# Case Study: A Nanobody on an Rrf2 Family Regulator

The target is an Rrf2 family transcriptional regulator from Actinomycetota, and the sequence shown may be only one domain of it.

Target sequence, numbered from 1: MKTVLNISEAYSLALHAAAMVASHGKAGPVTAHRIATRLGVSEAHLSKVLQRLTKSGILTSSRGPGGGFSLGMPAASITLLDIYESVEGPLKLGRCLIGTHICGGKSCVFDDLIDKVNGQFKDYLQHTTVEMVKDTLGGDGGNDQKDNRDR

Starting nanobody, also numbered straight through from 1: QVQLQESGGGLVQAGGSLRLSCAASGTIVSDYVMGWYRQAPGKEREFVATINPSGRTFYADSVKGRFTISRDNAKNTVYLQMNSLKPEDTAVYYCAVLLIDEDDGAIGEWYWGQGTQVTVSS

The two are predicted to dock like this:
């Protein structure tokens, strides 16, 4: 099944990584290994996503025992659009699904629909924060509270 | 050697304004995330605002609409304009830079200035 909206793997990884880190914030930092394992990706691929999130200030990190990733600012201060733009650059949404104006340049049959969908998508990303989604996207699954250290 | 020197703190009445400055040396303010944190007595240091290399800014909810972070790359300085100050804004304000490890770009750690006191009287 195809969707109208095309979400990149890098953005999907960034969203889930940020949400996972936010969900565990009080339990301590989250290691790159734990994030990669949870998301089912190589650490090398995840490392590129984590670099972009760190460079933008969404994540901070430390080395050594007990180290790992934490949010660089409160989860409520980070929108889903902030994450997108940290990974992909400024959000640019196309106006034409076909990629050309074969209708003679006056109007595209989908033009009004595309504008409405793009507007709704951008509005959602701008008004949805990591705080709002952290437990849905980034939860570690179980209710294992026996060990609060994230290793 | 990175050094961050804050200035512009002081005593101000509620509703007033202050502008904090952070002069940086040993780093370039446009290359890293720069920011302001604050710590009131008996409380943990808390996020106030950041500006990243692309110029995007982030704010704590408690200061949105009242505080503005900016930078002047020619002076290698970051500012925090604080308007409509409230007694709960009373704290030591710390300038910070998020330094990215040379070998692993995923590693970024905060480095702090010595802080400047802001006191807002009612």
């Amino acid at each position: 099944m195809k969707t109208v909206l095309n979400i990149s793997e890098a953005y999907s990884l960034a969203l889930h990584a940020a949400a996972m880190v936010a969900s565990h914030g009080k339990a301590g930092p989250v290691t790159a290994h734990r994030i990669a394992t949870r998301l089912g990706v190589s650490e090398a691929h995840l490392s590129k996503v984590l670099q972009r999130l760190t460079k933008s200030g969404i994540l901070t990190s430390s080395r050594g025992p007990g180290g790992g990733f934490s949010l660089g600012m409160p989860a409520a201060s980070i929108t889903l659009l902030d994450i997108y733009e940290s990974v992909e650059g400024p959000l640019k949404l196309g106006r034409c699904l076909i990629g050309t104006h074969i209708c003679g340049g006056k109007s595209c049959v989908f033009d009004d629909l595309i504008d409405k969908v793009n507007g709704q998508f951008k509005d959602y990303l701008q008004h949805t924060t990591v705080e709002m989604v952290k437990d849905t996207l980034g939860g570690d699954g179980g209710n294992d509270q026996k060990d609060n250290r994230d290793r | 050697q990175v050094q961050l020197q804050e200035s512009g703190g002081g005593l101000v009445q509620a509703g007033g304004s202050l502008r904090l400055s952070c002069a940086a040396s040993g780093t370039i303010v446009s290359d890293y995330v720069m920011g302001w944190y604050r710590q009131a007595p008996g409380k943990e240091r808390e996020f106030v605002a950041t500006i990243n290399p692309s110029g995007r800014t982030f704010y704590a909810d408690s200061v949105k609409g009242r505080f503005t972070i900016s930078r002047d790359n020619a002076k290698n300085t970051v500012y925090l304009q604080m308007n409509s100050l409230k007694p709960e804004d009373t704290a030591v304000y710390y300038c910070a830079v998020l330094l990215i490890d040379e070998d692993d770009g995923a590693i970024g750690e905060w480095y702090w200035g010595q802080g400047t006191q802001v006191t807002v009287s009612s």

Every structure and every outcome described here is computed by a model, and none has been tested at the bench.

## The CDR3 acid and the small residue near its tip

The first step makes two substitutions in the binder's CDR3, D101→G and A106→V. Together they are predicted to diminish binding severely, so the starting design remains the current lead. In that lead, D101 forms a salt bridge with the target's R63, a loop residue. A106 packs on L50, Q51 and F69, and its backbone hydrogen-bonds to T54 and S61. With both changes in place, the model can no longer position either residue with confidence. Glycine has no side chain to carry a charge, which probably matters opposite an arginine, but the pair does not show how the loss divides between the two positions.

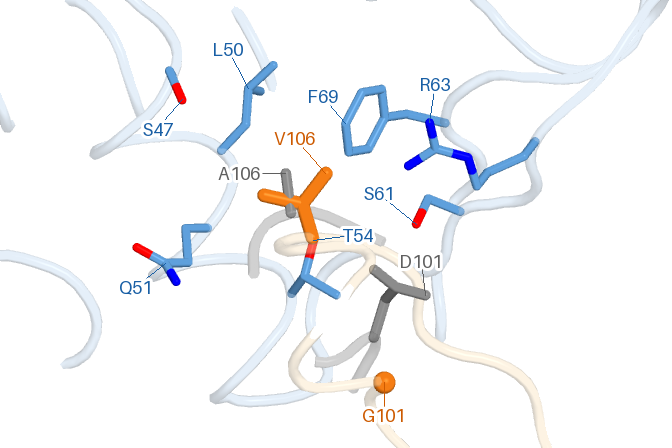
A106→V and D101→G in close-up, with the old side chains in gray, the new ones in orange, and target residues including L50, Q51, R63 and F69 in blue. Dashes in these pictures mark polar contacts in a single prediction; the discussion ignores those that don't recur across predictions.

The next step substitutes D101→F alone. This variant, too, is predicted to bind much more weakly, and the lead is unchanged. Phenylalanine is large and aromatic but uncharged, so it cannot replace the salt bridge to R63, and the model finds no dependable placement for it. Because this is a single substitution, the loss belongs to position 101. The likely inference is that the negative charge matters here, and that bulk does not make up for it.

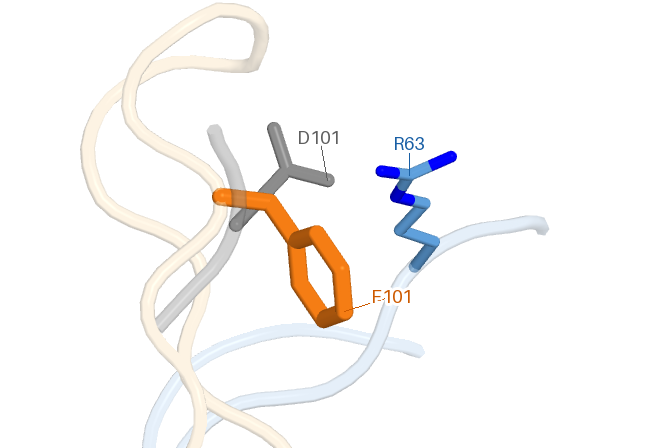
D101→F in close-up, shown with the target's R63.

## CDR1 against the end of the target helix

Attention moves to CDR1, with V33→T. The substitution is predicted to boost binding, and T33 is carried forward in a new current lead. V33 packs on the target's S56 and G57, where a helix gives way to a loop. T33 keeps the contact with G57, and its side chain adds hydrogen bonds to the backbone of K55, S56 and G57. Threonine is close to valine in size but carries a hydroxyl group, so the gain plausibly comes from adding polarity without adding bulk. Elsewhere, I107 in CDR3 picks up packing on S62.

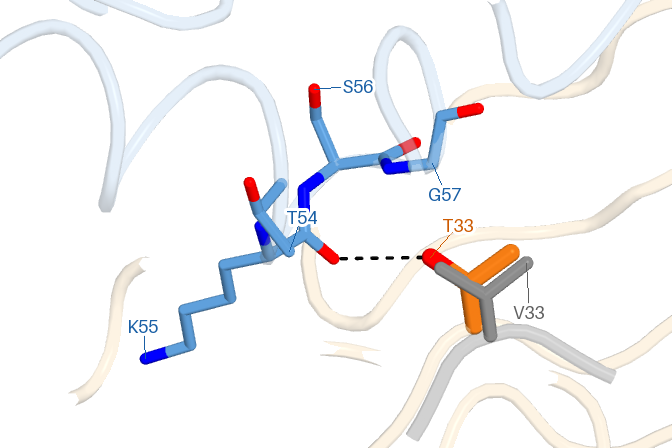
V33→T in close-up, with the target's T54, K55, S56 and G57.

The same position is then changed again, T33→Q. This substitution is expected to hurt binding badly, and T33 stays. Glutamine is also polar and able to hydrogen-bond, yet the model cannot settle on a position for it. Polarity alone is therefore not enough. Glutamine's greater length is a reasonable suspect, since both valine and threonine, which are short, are placed with confidence here.

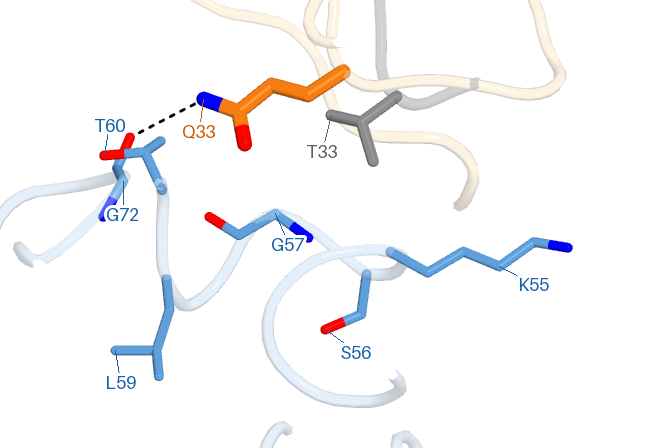
T33→Q in close-up, with target residues including K55, S56, G57 and T60.

## CDR2 between a lysine and two acids

Two CDR2 substitutions arrive together, P53→I and R56→H. The pair is far inferior by the score, and neither is kept. In the lead, P53 packs on the target's K55, while R56 packs on D82 and E85 and forms salt bridges with both. I53 has no lasting contact with the target. H56 still packs on the two acids, but it offers them hydrogen bonds in place of salt bridges. T33 also loses its hydrogen bond to the backbone of G57. The combined loss of contacts may outweigh what H56 keeps, though the shares of the two substitutions remain unknown.

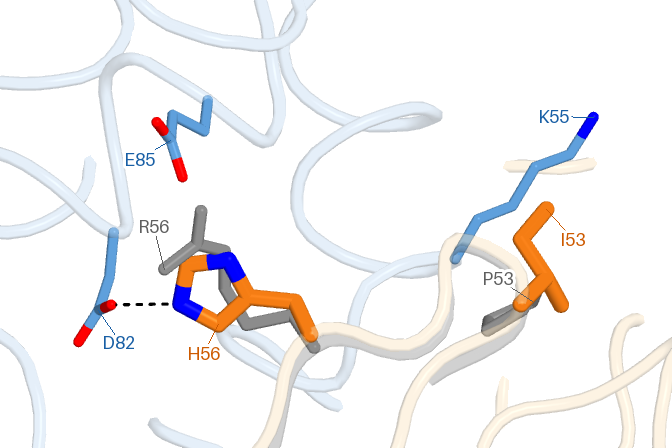
R56→H and P53→I in close-up, with the target's K55, D82 and E85.

Position 53 is next tried by itself, as P53→V. The variant is predicted to bind more weakly, by a clear margin, and the lead keeps its proline. V53 still packs on K55, just as P53 does. The one recorded loss is at a neighbor, where R56 no longer packs on D82 but keeps its salt bridges. These contacts give only a thin account of the drop, so its cause is best left open.

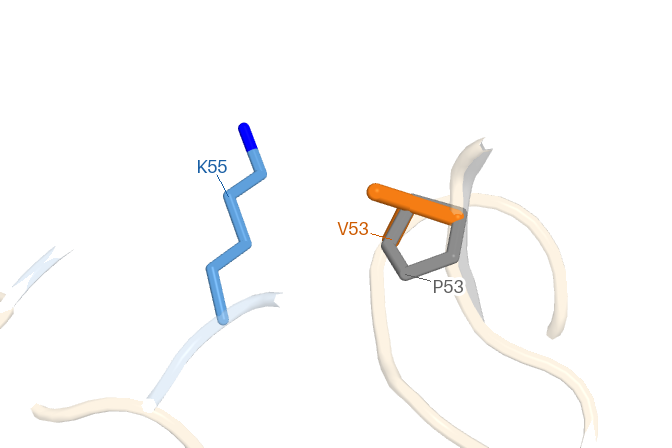
P53→V in close-up, with the target's K55.

## An aromatic in CDR2 and a glycine in CDR3

The following step pairs F58→A in CDR2 with G108→Y in CDR3. It is predicted to diminish binding strongly, and the lead stands. F58 packs on the target's M73 and D82. G108 uses its backbone to hydrogen-bond with S61, on a strand of the target. Neither replacement is placed with confidence. Alanine gives up most of the phenylalanine's surface, while tyrosine puts a large ring where there was no side chain at all. Either change could plausibly do the damage, and the pair cannot separate them.

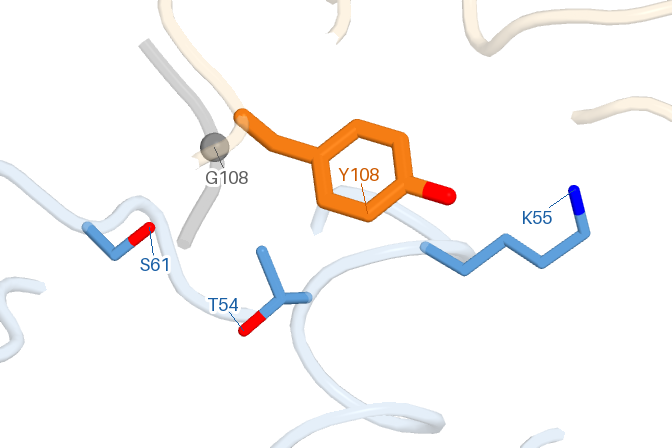
G108→Y in close-up, with the target's T54, K55 and S61.

## Along the CDR3 loop

At the next step, G105→P is predicted to leave binding about where it was. With no gain to justify it, the substitution is not adopted. G105 makes only glancing contact with the target's Q51 and T54, whereas P105 packs on Q51. That extra contact earns nothing noticeable in the prediction, perhaps because this position carries little of the interface to begin with.

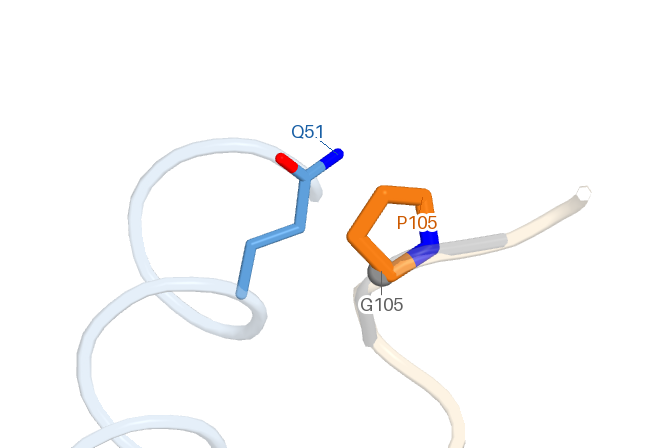
G105→P in close-up, with the target's Q51.

Then T33→V in CDR1 is combined with E109→D in CDR3. The double variant is expected to bind far more weakly, and the lead keeps T33 and E109. V33 packs on S56 and G57 but loses threonine's hydrogen bonds to the target backbone. D109, one carbon shorter than glutamate, gives up its packing on S62 and only grazes S61. R56 loses its packing on D82, and I107 its packing on S62. The earlier gain from V33→T suggests that reversing it contributes, but how much E109→D adds is not isolated.

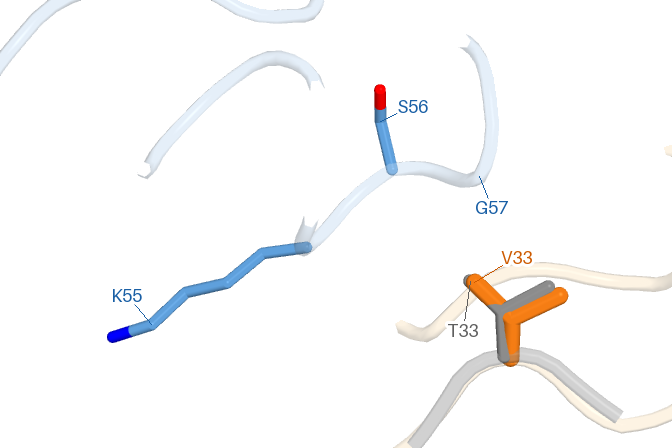
T33→V in close-up, with the target's K55, S56 and G57.

L98→I and I107→F, both in CDR3, form the next step. By the score the pair is much inferior, so the lead does not change. I98 keeps the packing of L98 on the target's T54 and T60. The contacts of residue 107 shift more: I107 packs on S62 and R63, while F107 turns to S61 and F69. Several new contacts appear, including a hydrogen bond from the backbone of G105 to Q51, but the backbone of A106 loses its bond to S61. A count of contacts would not foretell this result. One possibility is that the bulkier aromatic ring disturbs the loop around it.

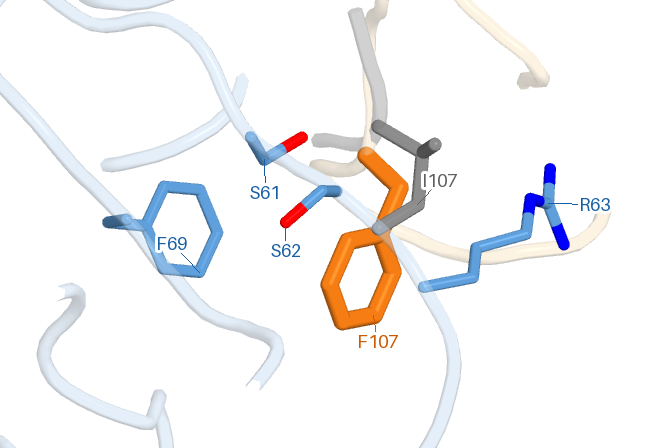
I107→F in close-up, with the target's S61, S62, R63 and F69.

Now R56→H returns, this time alongside A106→I in CDR3. Binding is predicted to fall sharply, and both original residues stay. H56 contacts E85 but no longer D82. I106 packs on S47, Q51 and F69, losing L50, and its backbone keeps the hydrogen bond to S61 but not the one to T54. Isoleucine is much larger than alanine, so it may push the loop out of its best position. Still, the two substitutions share the result.

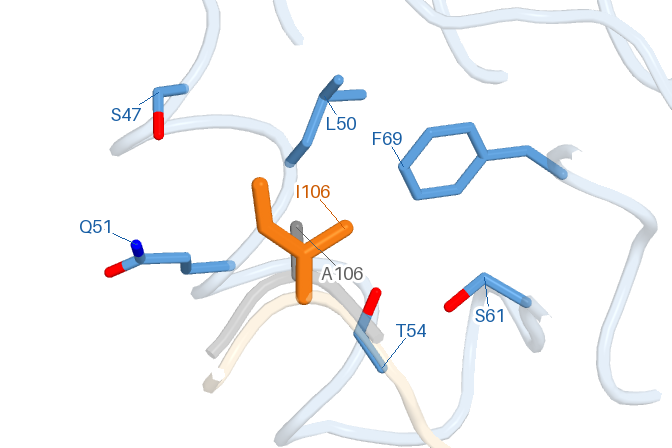
A106→I in close-up, with target residues including S47, L50, Q51 and F69.

L98→F is tested alone. It is predicted to weaken binding greatly, and L98 is retained. Leucine packs on T54 and T60, but the model finds no reliable position for phenylalanine. Both side chains are hydrophobic, so the difference probably lies in the size and flat shape of the aromatic ring.

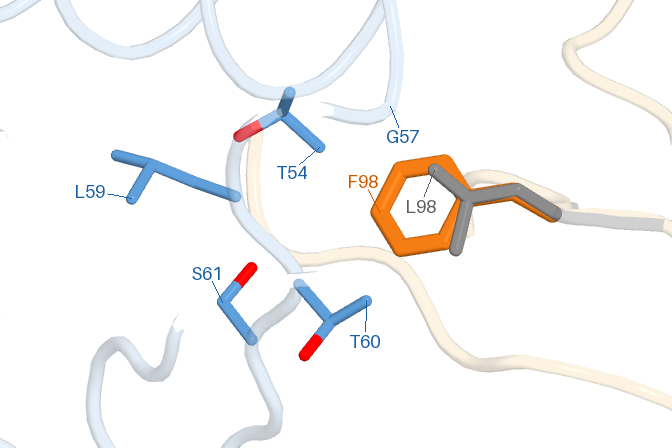
L98→F in close-up, with the variant laid onto the earlier design's pose near the target's T54, G57 and T60.

P53→I reappears, now with I107→L. This combination is also expected to hurt binding severely, and the lead is kept. Here I53 does pack on K55, as P53 does. L107 holds on to R63 but loses S62. Leucine and isoleucine have the same size and differ only in where they branch, so side-chain shape may matter at 107. The drop is larger than these modest contact changes would suggest, and it cannot be assigned to one position.

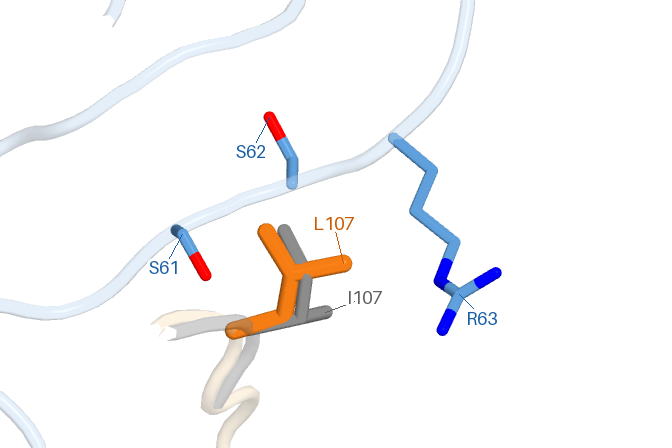
I107→L in close-up, with the target's S61, S62 and R63.

At the far end of CDR3, W110→Q is predicted to make essentially no difference, and it is not carried forward. W110 packs on the target's T60, while Q110 hardly reaches it, and I107 loses its packing on S62. Giving up a large aromatic at so little predicted cost suggests that the tryptophan contributes little here.

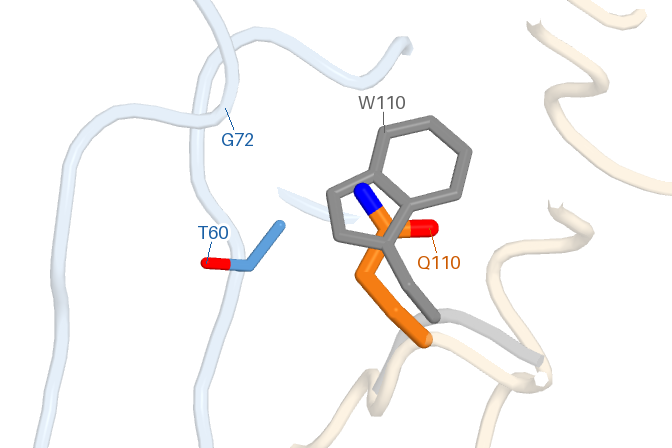
W110→Q in close-up, with the target's T60 and G72.

## The CDR2 tip and the end of CDR3

P53→D and W110→L are introduced together. The pair is predicted to bind more tightly, and both substitutions enter the new current lead. D53 packs on K55 as proline does, and adds a salt bridge to it. L110 keeps the packing on T60 with a smaller side chain. The backbone of D31, in CDR1, also gains a hydrogen bond to K55. An acid beside a lysine is a natural charge match and a likely source of the gain, although W110→L has not been tested alone.

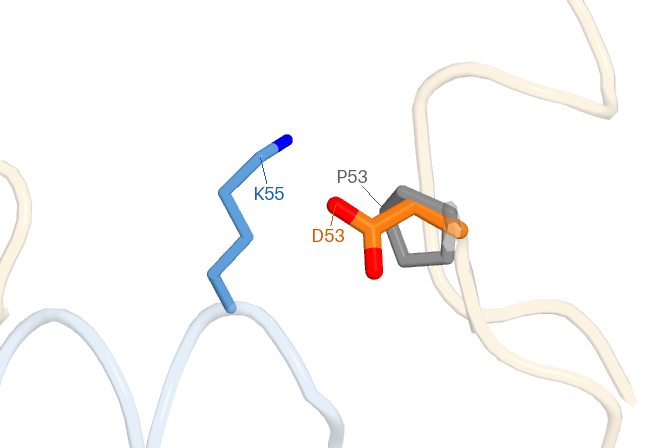
P53→D in close-up, with the target's K55.

## The leucine at the base of CDR3

L98→I is now tried alone on this lead. The prediction barely moves, and leucine stays. L98 packs on T60, and I98 packs on T60 and G57. Two aliphatic side chains of equal size seem interchangeable here. This also hints that I107→F accounts for most of the loss when the two were paired, although that test used an earlier lead.

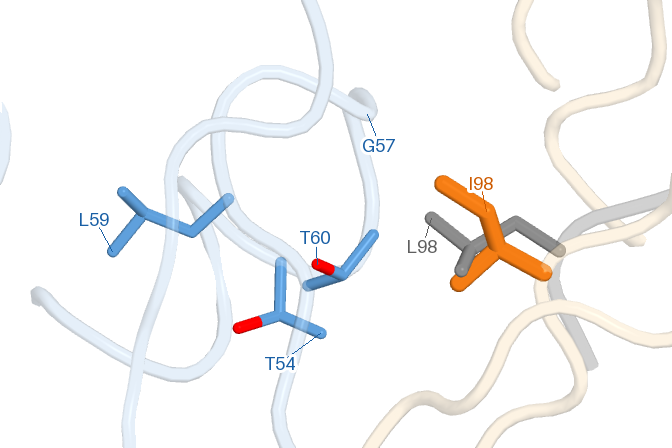
L98→I in close-up, with the target's T54, G57, L59 and T60.

## CDR1 and CDR2 around the acidic helix

The next step joins Y32→N in CDR1 to R56→Q in CDR2. The double variant is superior by the score, and both substitutions are carried forward. Y32 has no steady contact with the target, and N32 merely brushes K55. R56 packs on D82 and forms salt bridges with D82 and E85. Q56 gives those up, but its side chain hydrogen-bonds to the backbone of D82 and packs on E85 and S86. Meanwhile D53 exchanges its salt bridge with K55 for one with the target's R52, I100 gains packing on K55, and L110 loses T60. An arginine facing two acids looks hard to improve on, yet the prediction shows that its charge is not essential in this setting. The contacts do not say which substitution brings the gain.

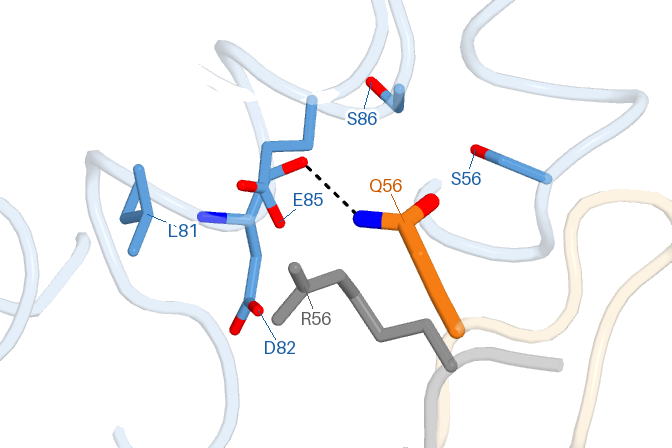
R56→Q in close-up, with target residues including D82, E85 and S86.

Finally, D53→W and F58→R are made together in CDR2. They are predicted to diminish binding heavily, and the lead keeps D53 and F58. W53 still packs on K55 but has no charge with which to hold R52. R58 gains a salt bridge with D82 and a hydrogen bond to the backbone of S56, but loses its packing on I58. D31, T33 and N52 each lose a hydrogen bond to the target backbone. The new polar contacts evidently do not compensate in the model, and the two substitutions cannot be judged separately.

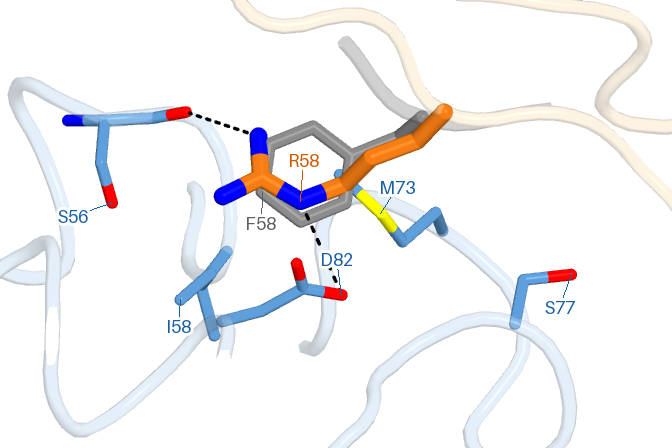
F58→R in close-up, with target residues including S56, I58, M73 and D82.

The best design overall is therefore the lead carrying Y32→N, V33→T, P53→D, R56→Q and W110→L, which is predicted to bind far more tightly than the starting nanobody.

Final design: QVQLQESGGGLVQAGGSLRLSCAASGTIVSDNTMGWYRQAPGKEREFVATINDSGQTFYADSVKGRFTISRDNAKNTVYLQMNSLKPEDTAVYYCAVLLIDEDDGAIGELYWGQGTQVTVSS

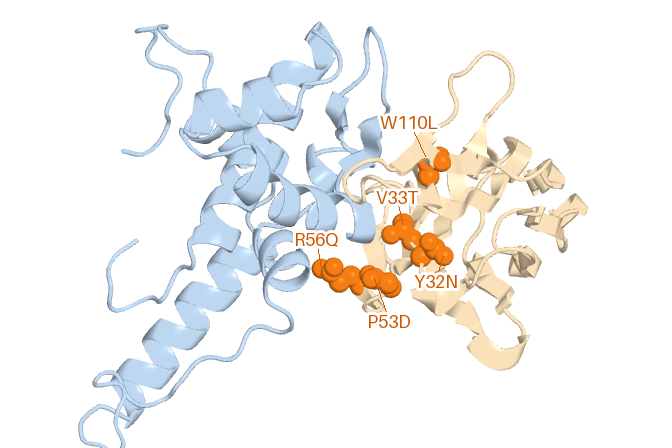
The whole final complex, with the target in pale blue, the binder in pale orange, and the side chains that differ from the start as orange spheres.

## What this target wants from a binder

The predictions favor a binder that matches charge at a few points and keeps its CDR3 slim where it meets the target. The firmest charge lesson is at 101, where an acid faces R63 and phenylalanine alone is heavily penalized. At 53, an acid near K55 and R52 appears in the better designs. Valine alone does worse there, while isoleucine and tryptophan appear only in losing pairs.

Position 33 suits a short side chain that can hydrogen-bond to the backbone of K55, S56 and G57. Threonine is favored over valine, and the longer glutamine is best avoided. Position 56, facing D82 and E85, accepts arginine or glutamine. Histidine appears only in losing pairs, so the case against it is suggestive. Position 58 seems to want an aromatic ring against I58, M73 and D82, although alanine and arginine were also tried only in company.

In CDR3, position 98 wants an aliphatic side chain near T60: leucine and isoleucine score alike, and phenylalanine is to be avoided. At 106, small alanine is the safe choice beside L50, Q51 and F69. Isoleucine at 107 and glycine at 108 are also worth keeping, though the evidence at all three comes from paired substitutions. Positions 105 and 110 look more forgiving, and are the better places to change a residue for other reasons.